# Reading a nanobody interface with a RelE/ParE family toxin

The target is a type II toxin-antitoxin system RelE/ParE family toxin from an unclassified Actinomycetota bacterium, possibly a single domain of it: MEFTATPEFLEVYTILDDPTAECVDRAIRRVLVQPDSAWARQNRVVGELGSSWLIALRCHGHDLALYWRQVEAESVELLLLLRQ

The starting binder is a nanobody of 117 residues: EVQLVESGGGLVQPGGSLRLSCVGSGRLVNSIISGWYRQAPGQEPEFLARIGRSGRTSYADSVKGRFTISRDLAKSTVYLQMDYLKPEDTAVYYCNAADKELALFAWGQGTQVTVSS

Co-folded model of the target and the binder:
């Protein structure tokens, strides 16, 4: 499974503290291993480019939202990471 | 585009040591964030070690004192030194790296470490 990450995603990811980054890394790994799973596709978001997916994460007391989409059959894109 | 390749895995006896390497195909910079994870069959991924933008390191309690993460930016390489290995350390080991300015976020394909008599 190939993947890319947007500049917007990286802007948030690179300033996370270590425990939060560990938590996010595990979630990303789960998406990459099983992008078709109910967990990875728990919340559908529809936009101009079709469906994307939202995953709600609870990381050491912080609420985060991970947005991702399927680009091709074997490729995903990490779109955005939001603190809530 | 930077790709990451892990190497240095293999079969080792309990009590032994291995040094894993995570080599980037392009230049790594001082601001790189990098970490090591492992996964055994049927288990969730486990965090092991992380080196942040400032060079500060952190470790999971399960490996603290036995594993050491380091980097050599001139060689575009991040290392995991693993000492006093135990059978429960058997897994596939993965590295990752991220940097905003390089527009980099990548995971390696993994290297197998087997600790057995």
């Amino acid at each position: 499974m190939e993947f890319t990450a947007t500049p917007e995603f990286l802007e948030v990811y690179t300033i996370l503290d270590d425990p939060t980054a560990e938590c996010v890394d595990r979630a990303i790994r789960r998406v990459l291993v099983q992008p078709d799973s109910a967990w990875a596709r728990q919340n559908r978001v529809v936009g101009e480019l079709g469906s994307s997916w939202l995953i709600a994460l609870r990381c050491h007391g912080h609420d985060l939202a991970l947005y991702w989409r399927q680009v091709e059959a074997e490729s995903v894109e990490l779109l955005l990471l939001l603190r809530q | 585009e930077v790709q990451l390749v892990e190497s240095g895995g293999g079969l080792v006896q309990p009590g032994g040591s291995l040094r894993l390497s995570c080599v980037g195909s392009g230049r790594l910079v001082n601001s790189i964030i990098s970490g090591w994870y492992r996964q055994a069959p049927g288990q969730e991924p486990e965090f092991l070690a992380r080196i942040g933008r400032s060079g500060r390191t952190s470790y999971a309690d399960s490996v603290k004192g036995r594993f050491t993460i380091s980097r050599d930016l001139a060689k575009s390489t991040v290392y995991l030194q693993m000492d006093y290995l135990k059978p429960e350390d058997t897994a596939v080991y993965y590295c990752n790296a991220a940097d905003k300015e390089l527009a980099l976020f990548a995971w390696g394909q993994g290297t197998q470490v087997t600790v057995s008599s």

Numbering runs sequentially along each chain and follows no antibody scheme. All structures and binding outcomes here are computer predictions, not measurements.

The site is mostly helical, running from target Pro7 to Leu32, with Phe3, Ala5 and Leu78 contributed by strands. Binder Phe105 lies among hydrophobic target residues, while binder Arg50 pairs with target Asp18 and Asp25. Each design is made from the best so far, the working design, and compared with it.

## Asp99Ser, Lys100Asp and Leu104Arg

What happens when Asp99Ser, Lys100Asp and Leu104Arg rearrange the charges of CDR3? Predicted affinity falls sharply, and no reliable pose emerges. Binder Lys100 forms a salt bridge with target Glu11, which an aspartate could repel. Positions 99 and 104 make only slight contact beforehand, but the blame cannot be divided among the mutations.

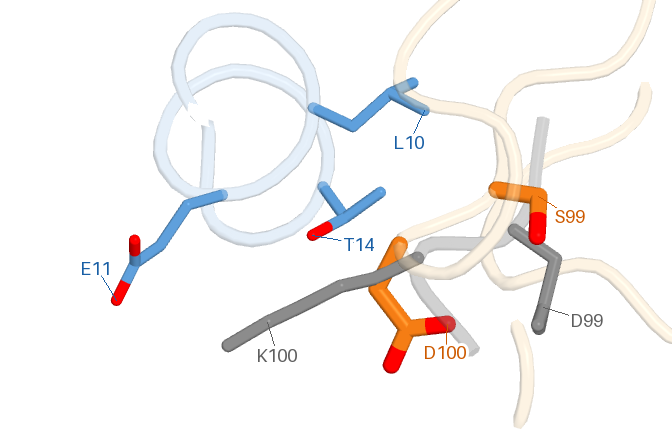
Lys100Asp and Asp99Ser laid onto the earlier pose near target Leu10, Glu11 and Thr14, with old side chains gray, new ones orange and target residues blue. Here and below, any dashes link polar atoms that lie close in one sampled model; the discussion ignores those that don't recur across predictions.

## Leu104Arg

How does Leu104Arg fare alone? Predicted binding is reduced. Both side chains merely graze target Leu10, but the salt bridge from binder Lys100 to Glu11 disappears, suggesting an indirect effect on the loop. The starting design stays.

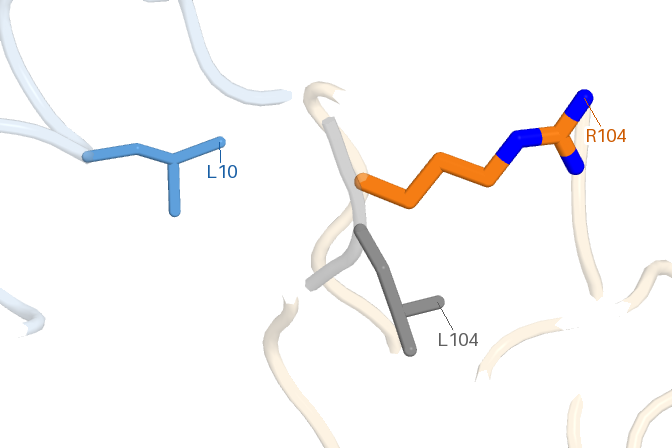
Leu104Arg beside target Leu10.

## Phe105Tyr

What does one added hydroxyl, Phe105Tyr, do in CDR3? Predicted affinity rises greatly. The ring gives up contact with target Phe3, Ala5 and Leu10, stays against Phe9, Tyr13, Ile28 and Leu78, and gains a hydrogen bond to Asp25. Tyrosine seems to suit a greasy pocket with an acid at its rim. This becomes the working design.

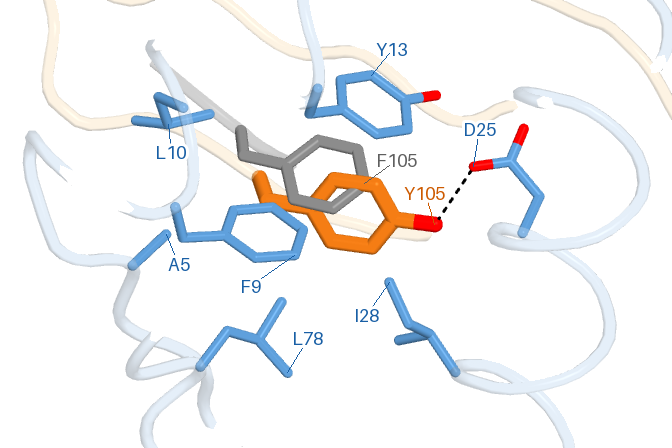
Phe105Tyr with target Ala5, Phe9, Leu10, Tyr13, Asp25, Ile28 and Leu78.

## Ile33Leu, Ser58Arg and Tyr105Pro

What follows from Ile33Leu, Ser58Arg and Tyr105Pro, one in each CDR? Predicted affinity is far lower, and the binder cannot be placed with confidence. Proline lacks tyrosine's aromatic ring and hydroxyl, a plausible cause. However, binder Ile33 against target Thr14 and the Ser58 hydrogen bond to target Asp18 are altered too.

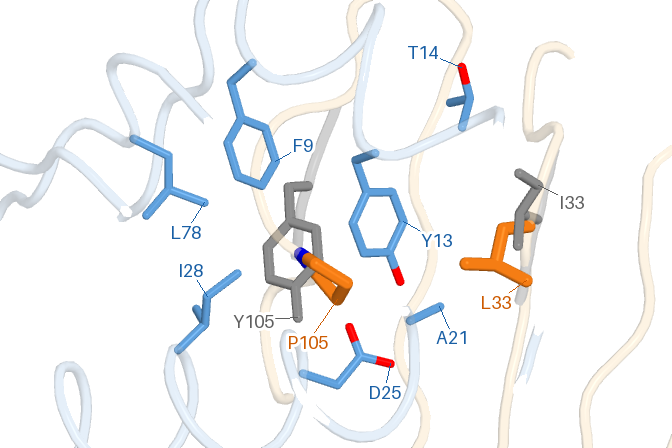
Tyr105Pro and Ile33Leu laid onto the earlier pose, with target Phe9, Tyr13, Thr14, Ala21, Asp25, Ile28 and Leu78.

## Leu28Phe, Lys100Leu and Ala103Arg

Where does Leu28Phe in CDR1 lead when joined by Lys100Leu and Ala103Arg in CDR3? Predicted binding is improved. Leu100 forfeits the salt bridge to target Glu11 but still lies against Leu10 and Glu11, and now reaches Pro7. Arg103 brushes Pro7 and Leu10, where alanine brushed Ala5 and Leu10, and position 28 has no lasting contact either way.

Hydrophobic packing may repay the lost charge pair, though no mutation is isolated. All three enter the working design, in which Tyr105 also reaches target Phe3.

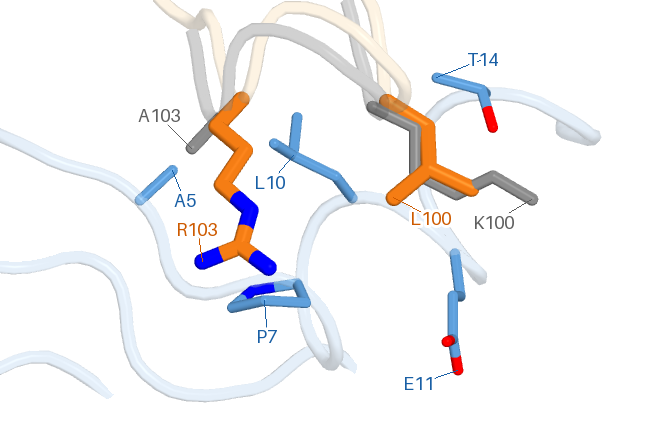
Lys100Leu and Ala103Arg with target Ala5, Pro7, Leu10, Glu11 and Thr14.

## Ile32Asp, Ile33Val and Leu104Arg

What of Ile32Asp and Ile33Val in CDR1, together with Leu104Arg? Predicted affinity falls. Yet Asp32 newly meets target Thr14, Val33 keeps that contact, and Arg104 still skims Leu10. Binder Pro45 even gains a backbone hydrogen bond to target Arg26, and binder Arg103 settles against Pro7. These contacts do not explain the decline, and the mutations are dropped.

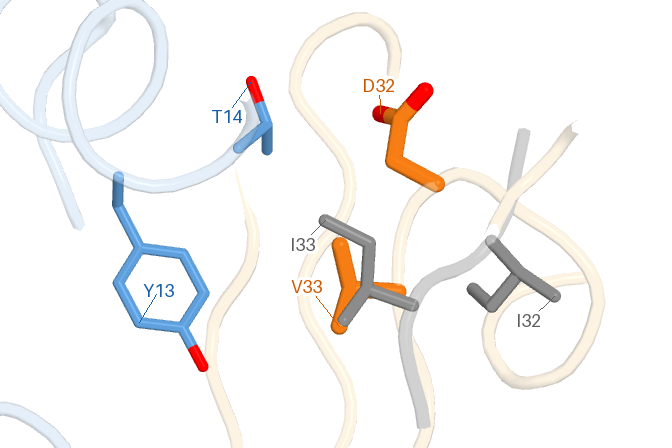
Ile33Val and Ile32Asp near target Tyr13 and Thr14.

## Ser34Gly, Glu101Ser and Leu104Arg

How much do Ser34Gly in CDR1 and Glu101Ser and Leu104Arg in CDR3 matter? Predicted binding is greatly reduced. Positions 34 and 101 have no persistent target contact before or after, and 104 remains marginal. Binder Leu100 loses target Pro7 while Arg103 gains it, so the loop may have shifted, but the size of the loss is unexplained.

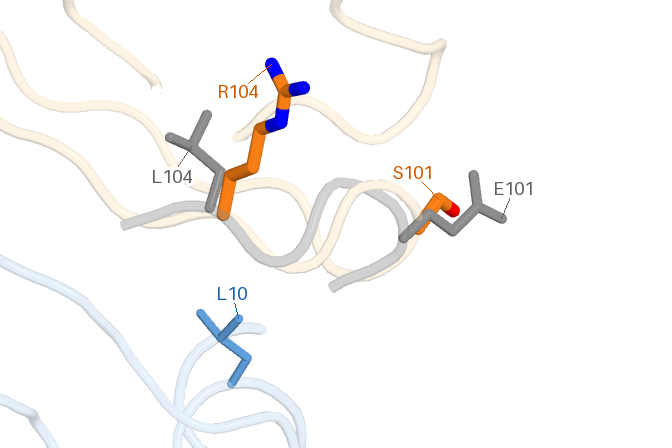
Leu104Arg and Glu101Ser, with target Leu10.

## Leu104Arg alongside Leu100 and Arg103

What does Leu104Arg do by itself in the current CDR3? Predicted affinity is lower again. The faint contact with target Leu10 is unchanged, and this time there is no Lys100 salt bridge to lose. Perhaps leucine supports the loop's shape, but the contacts offer no answer. Leu104 stays.

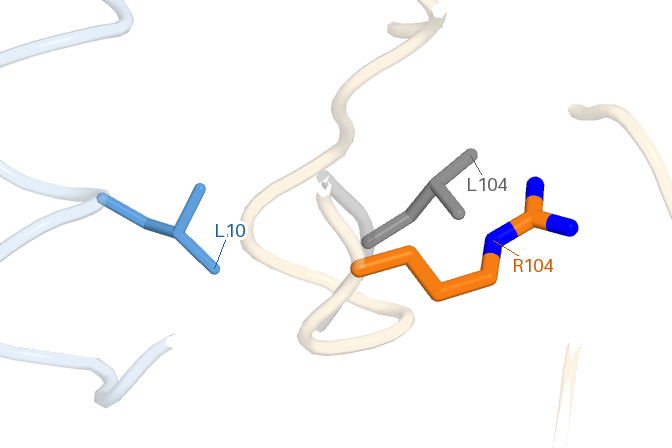
Leu104Arg next to target Leu10.

## Val29Ser

Does Val29Ser, a polar substitution in CDR1, make a difference? Predicted binding is essentially unchanged. Neither side chain holds on to the target, which probably explains the tolerance. Binder Arg103 moves against target Pro7 without evident benefit, and the working design keeps Val29.

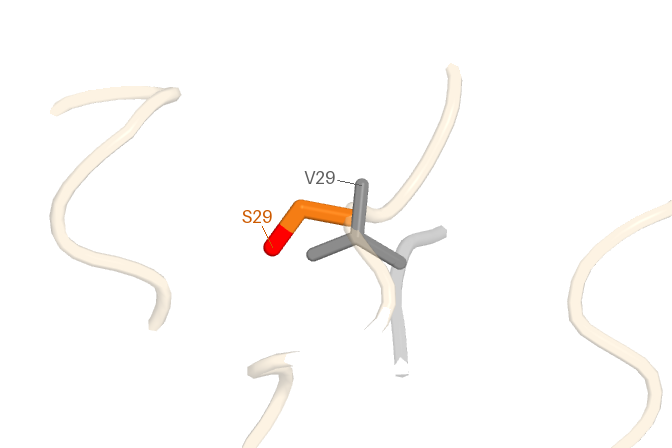
Val29Ser, with no target residue close enough to be drawn.

## Tyr105Asp

What comes of Tyr105Asp, an acid in place of the ring? Predicted affinity falls steeply, leaving no trustworthy pose. Tyrosine fills the hydrophobic pocket and hydrogen-bonds to target Asp25. Aspartate would probably leave much of that space empty while bringing a negative charge near another.

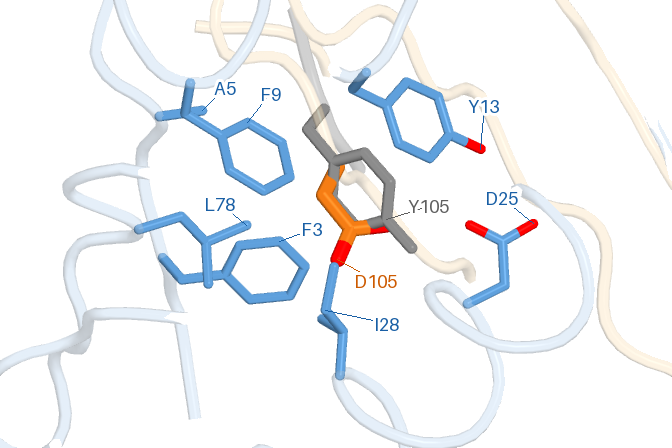
Tyr105Asp laid onto the earlier pose, with target Phe3, Ala5, Phe9, Tyr13, Asp25, Ile28 and Leu78.

## Ile33Val, Arg53His and Ala98Leu

How do Ile33Val, Arg53His and Ala98Leu fare, spread across the CDRs? Predicted affinity is much lower, and the pose becomes uncertain. In the working design, binder Ile33 touches target Thr14, Arg53 hydrogen-bonds to the Thr14 backbone, and Ala98 sits against Tyr13. Histidine may be too short or leucine too bulky, but the effects cannot be separated.

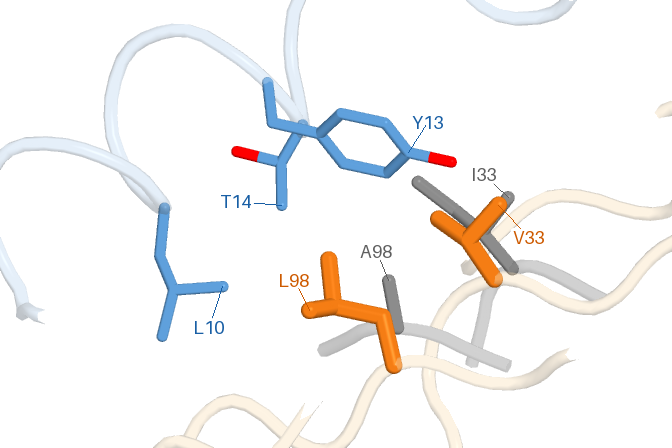
Ala98Leu and Ile33Val with target Leu10, Tyr13 and Thr14.

## Ile33Ser, Ser58Arg and Tyr105Asp

What if Ile33Ser and Ser58Arg accompany Tyr105Asp? Predicted binding is severely reduced, with no dependable placement. The original side chains meet target Thr14, Asp18 and the pocket, respectively. Since Tyr105Asp alone already undoes the pose, we learn little about its companions beyond their failure to rescue it.

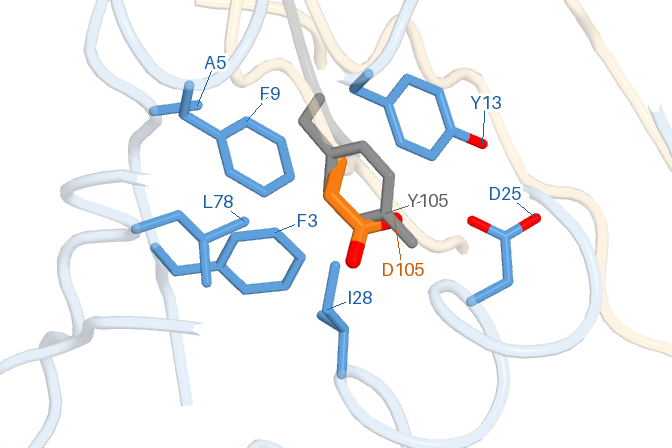
Tyr105Asp laid onto the earlier pose, among target Phe3, Ala5, Phe9, Tyr13, Asp25, Ile28 and Leu78.

## Leu100Gly

What is the effect of removing a CDR3 side chain through Leu100Gly? Predicted affinity falls a long way. Leucine covers target Pro7, Leu10 and Glu11, whereas glycine only brushes Leu10 and Thr14. Binder Arg103 takes up Pro7 without making good the loss. The leucine evidently matters, probably through packing, although glycine may also loosen the loop.

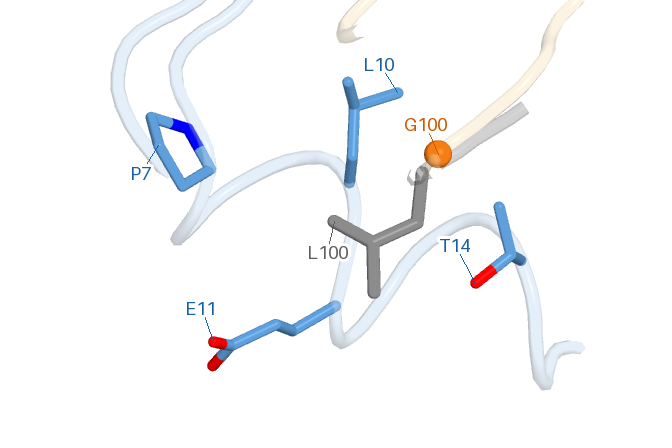
Leu100Gly with target Pro7, Leu10, Glu11 and Thr14.

## Tyr105Trp

How does a larger aromatic, Tyr105Trp, compare? Predicted affinity is far lower. Tryptophan keeps target Phe3, Phe9 and Tyr13 and adds Leu10, but loses Ile28, Leu78 and the hydrogen bond to Asp25. The wider ring apparently cannot seat itself as tyrosine does, so aromatic character alone is not enough.

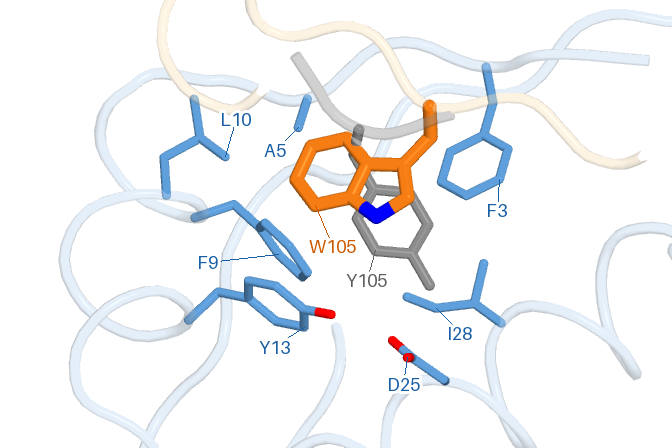
Tyr105Trp with target Phe3, Ala5, Phe9, Leu10, Tyr13, Asp25 and Ile28.

## Ile33Val, Arg50Trp and Arg53Ala

What happens with Ile33Val in CDR1 plus Arg50Trp and Arg53Ala in CDR2? Predicted binding is reduced drastically, and no convincing pose is found. Tryptophan cannot reproduce Arg50's salt bridges to target Asp18 and Asp25, nor can alanine's side chain bond to the Thr14 backbone. Losing the arginines is a likely cause, though neither is changed alone.

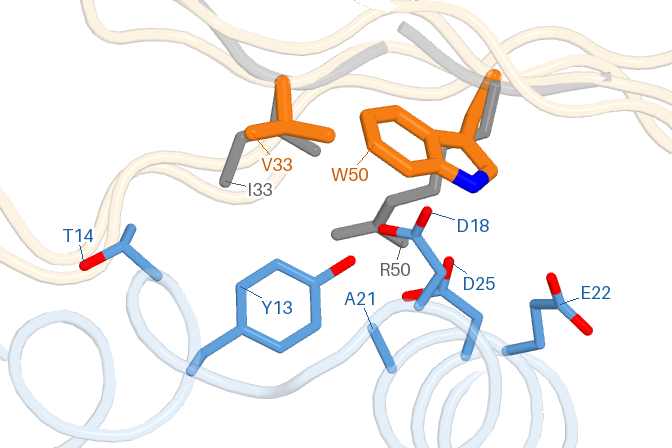
Arg50Trp and Ile33Val laid onto the earlier pose, with target Tyr13, Thr14, Asp18, Ala21, Glu22 and Asp25.

## Ile33Phe, Arg53Tyr and Leu100Arg

And what do the larger side chains of Ile33Phe, Arg53Tyr and Leu100Arg bring? Predicted affinity falls heavily. Phe33 leaves target Thr14 for Tyr13 and Ala21, and Tyr53 only grazes Thr14, without the backbone hydrogen bond. Arg100 lies along Leu10, Glu11 and Thr14 but forms no salt bridge, and Pro7 passes to binder Arg103. Any of these changes could contribute, and none is kept.

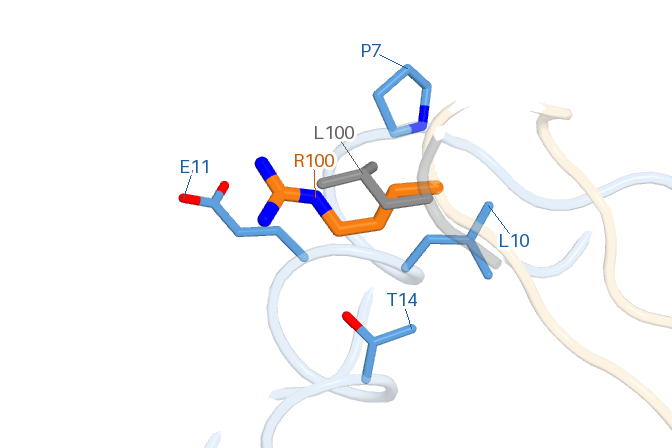
Leu100Arg with target Pro7, Leu10, Glu11 and Thr14.

## What this target wants

The best design carries Leu28Phe, Lys100Leu, Ala103Arg and Phe105Tyr. Its predicted affinity is far higher than the starting nanobody's, and its interface is modelled with confidence.

Its sequence is: EVQLVESGGGLVQPGGSLRLSCVGSGRFVNSIISGWYRQAPGQEPEFLARIGRSGRTSYADSVKGRFTISRDLAKSTVYLQMDYLKPEDTAVYYCNAADLELRLYAWGQGTQVTVSS

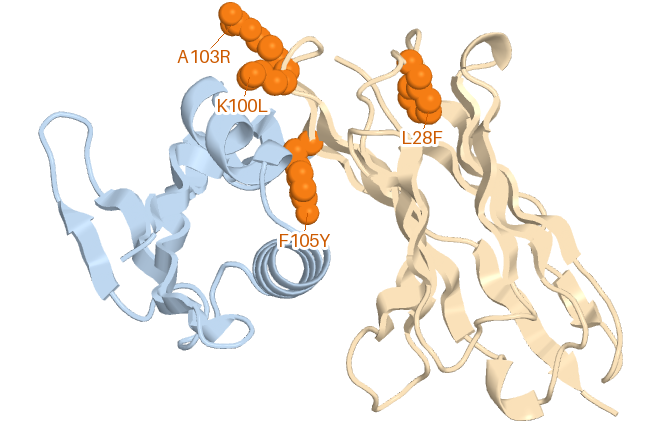
The final complex, target pale blue and binder pale orange, with side chains that differ from the start as orange spheres.

Above all, the predictions favor tyrosine at binder position 105, with its ring among target Phe3, Phe9, Tyr13, Ile28 and Leu78 and a hydrogen bond to Asp25. They also favor leucine at 100, covering target Pro7, Leu10 and Glu11, though it is isolated only against glycine.

Around these, the modelled interface relies on binder Arg50 for target Asp18 and Asp25, Ser58 for Asp18, and Tyr37 and Asn96 for Asp25. Binder Ile33 and Arg53 hold target Thr14, and the small Ala98 fits against Tyr13. Framework aromatics complete the surface: Phe47 meets target Glu22, Tyr94 meets Arg29, and Trp107 meets Phe3, Asp25, Arg29 and Leu32. None of these is tested singly, so keeping them is a cautious default.

The predictions disfavor aspartate or tryptophan at 105, glycine at 100, and arginine at 104, even though that last position hardly meets the target.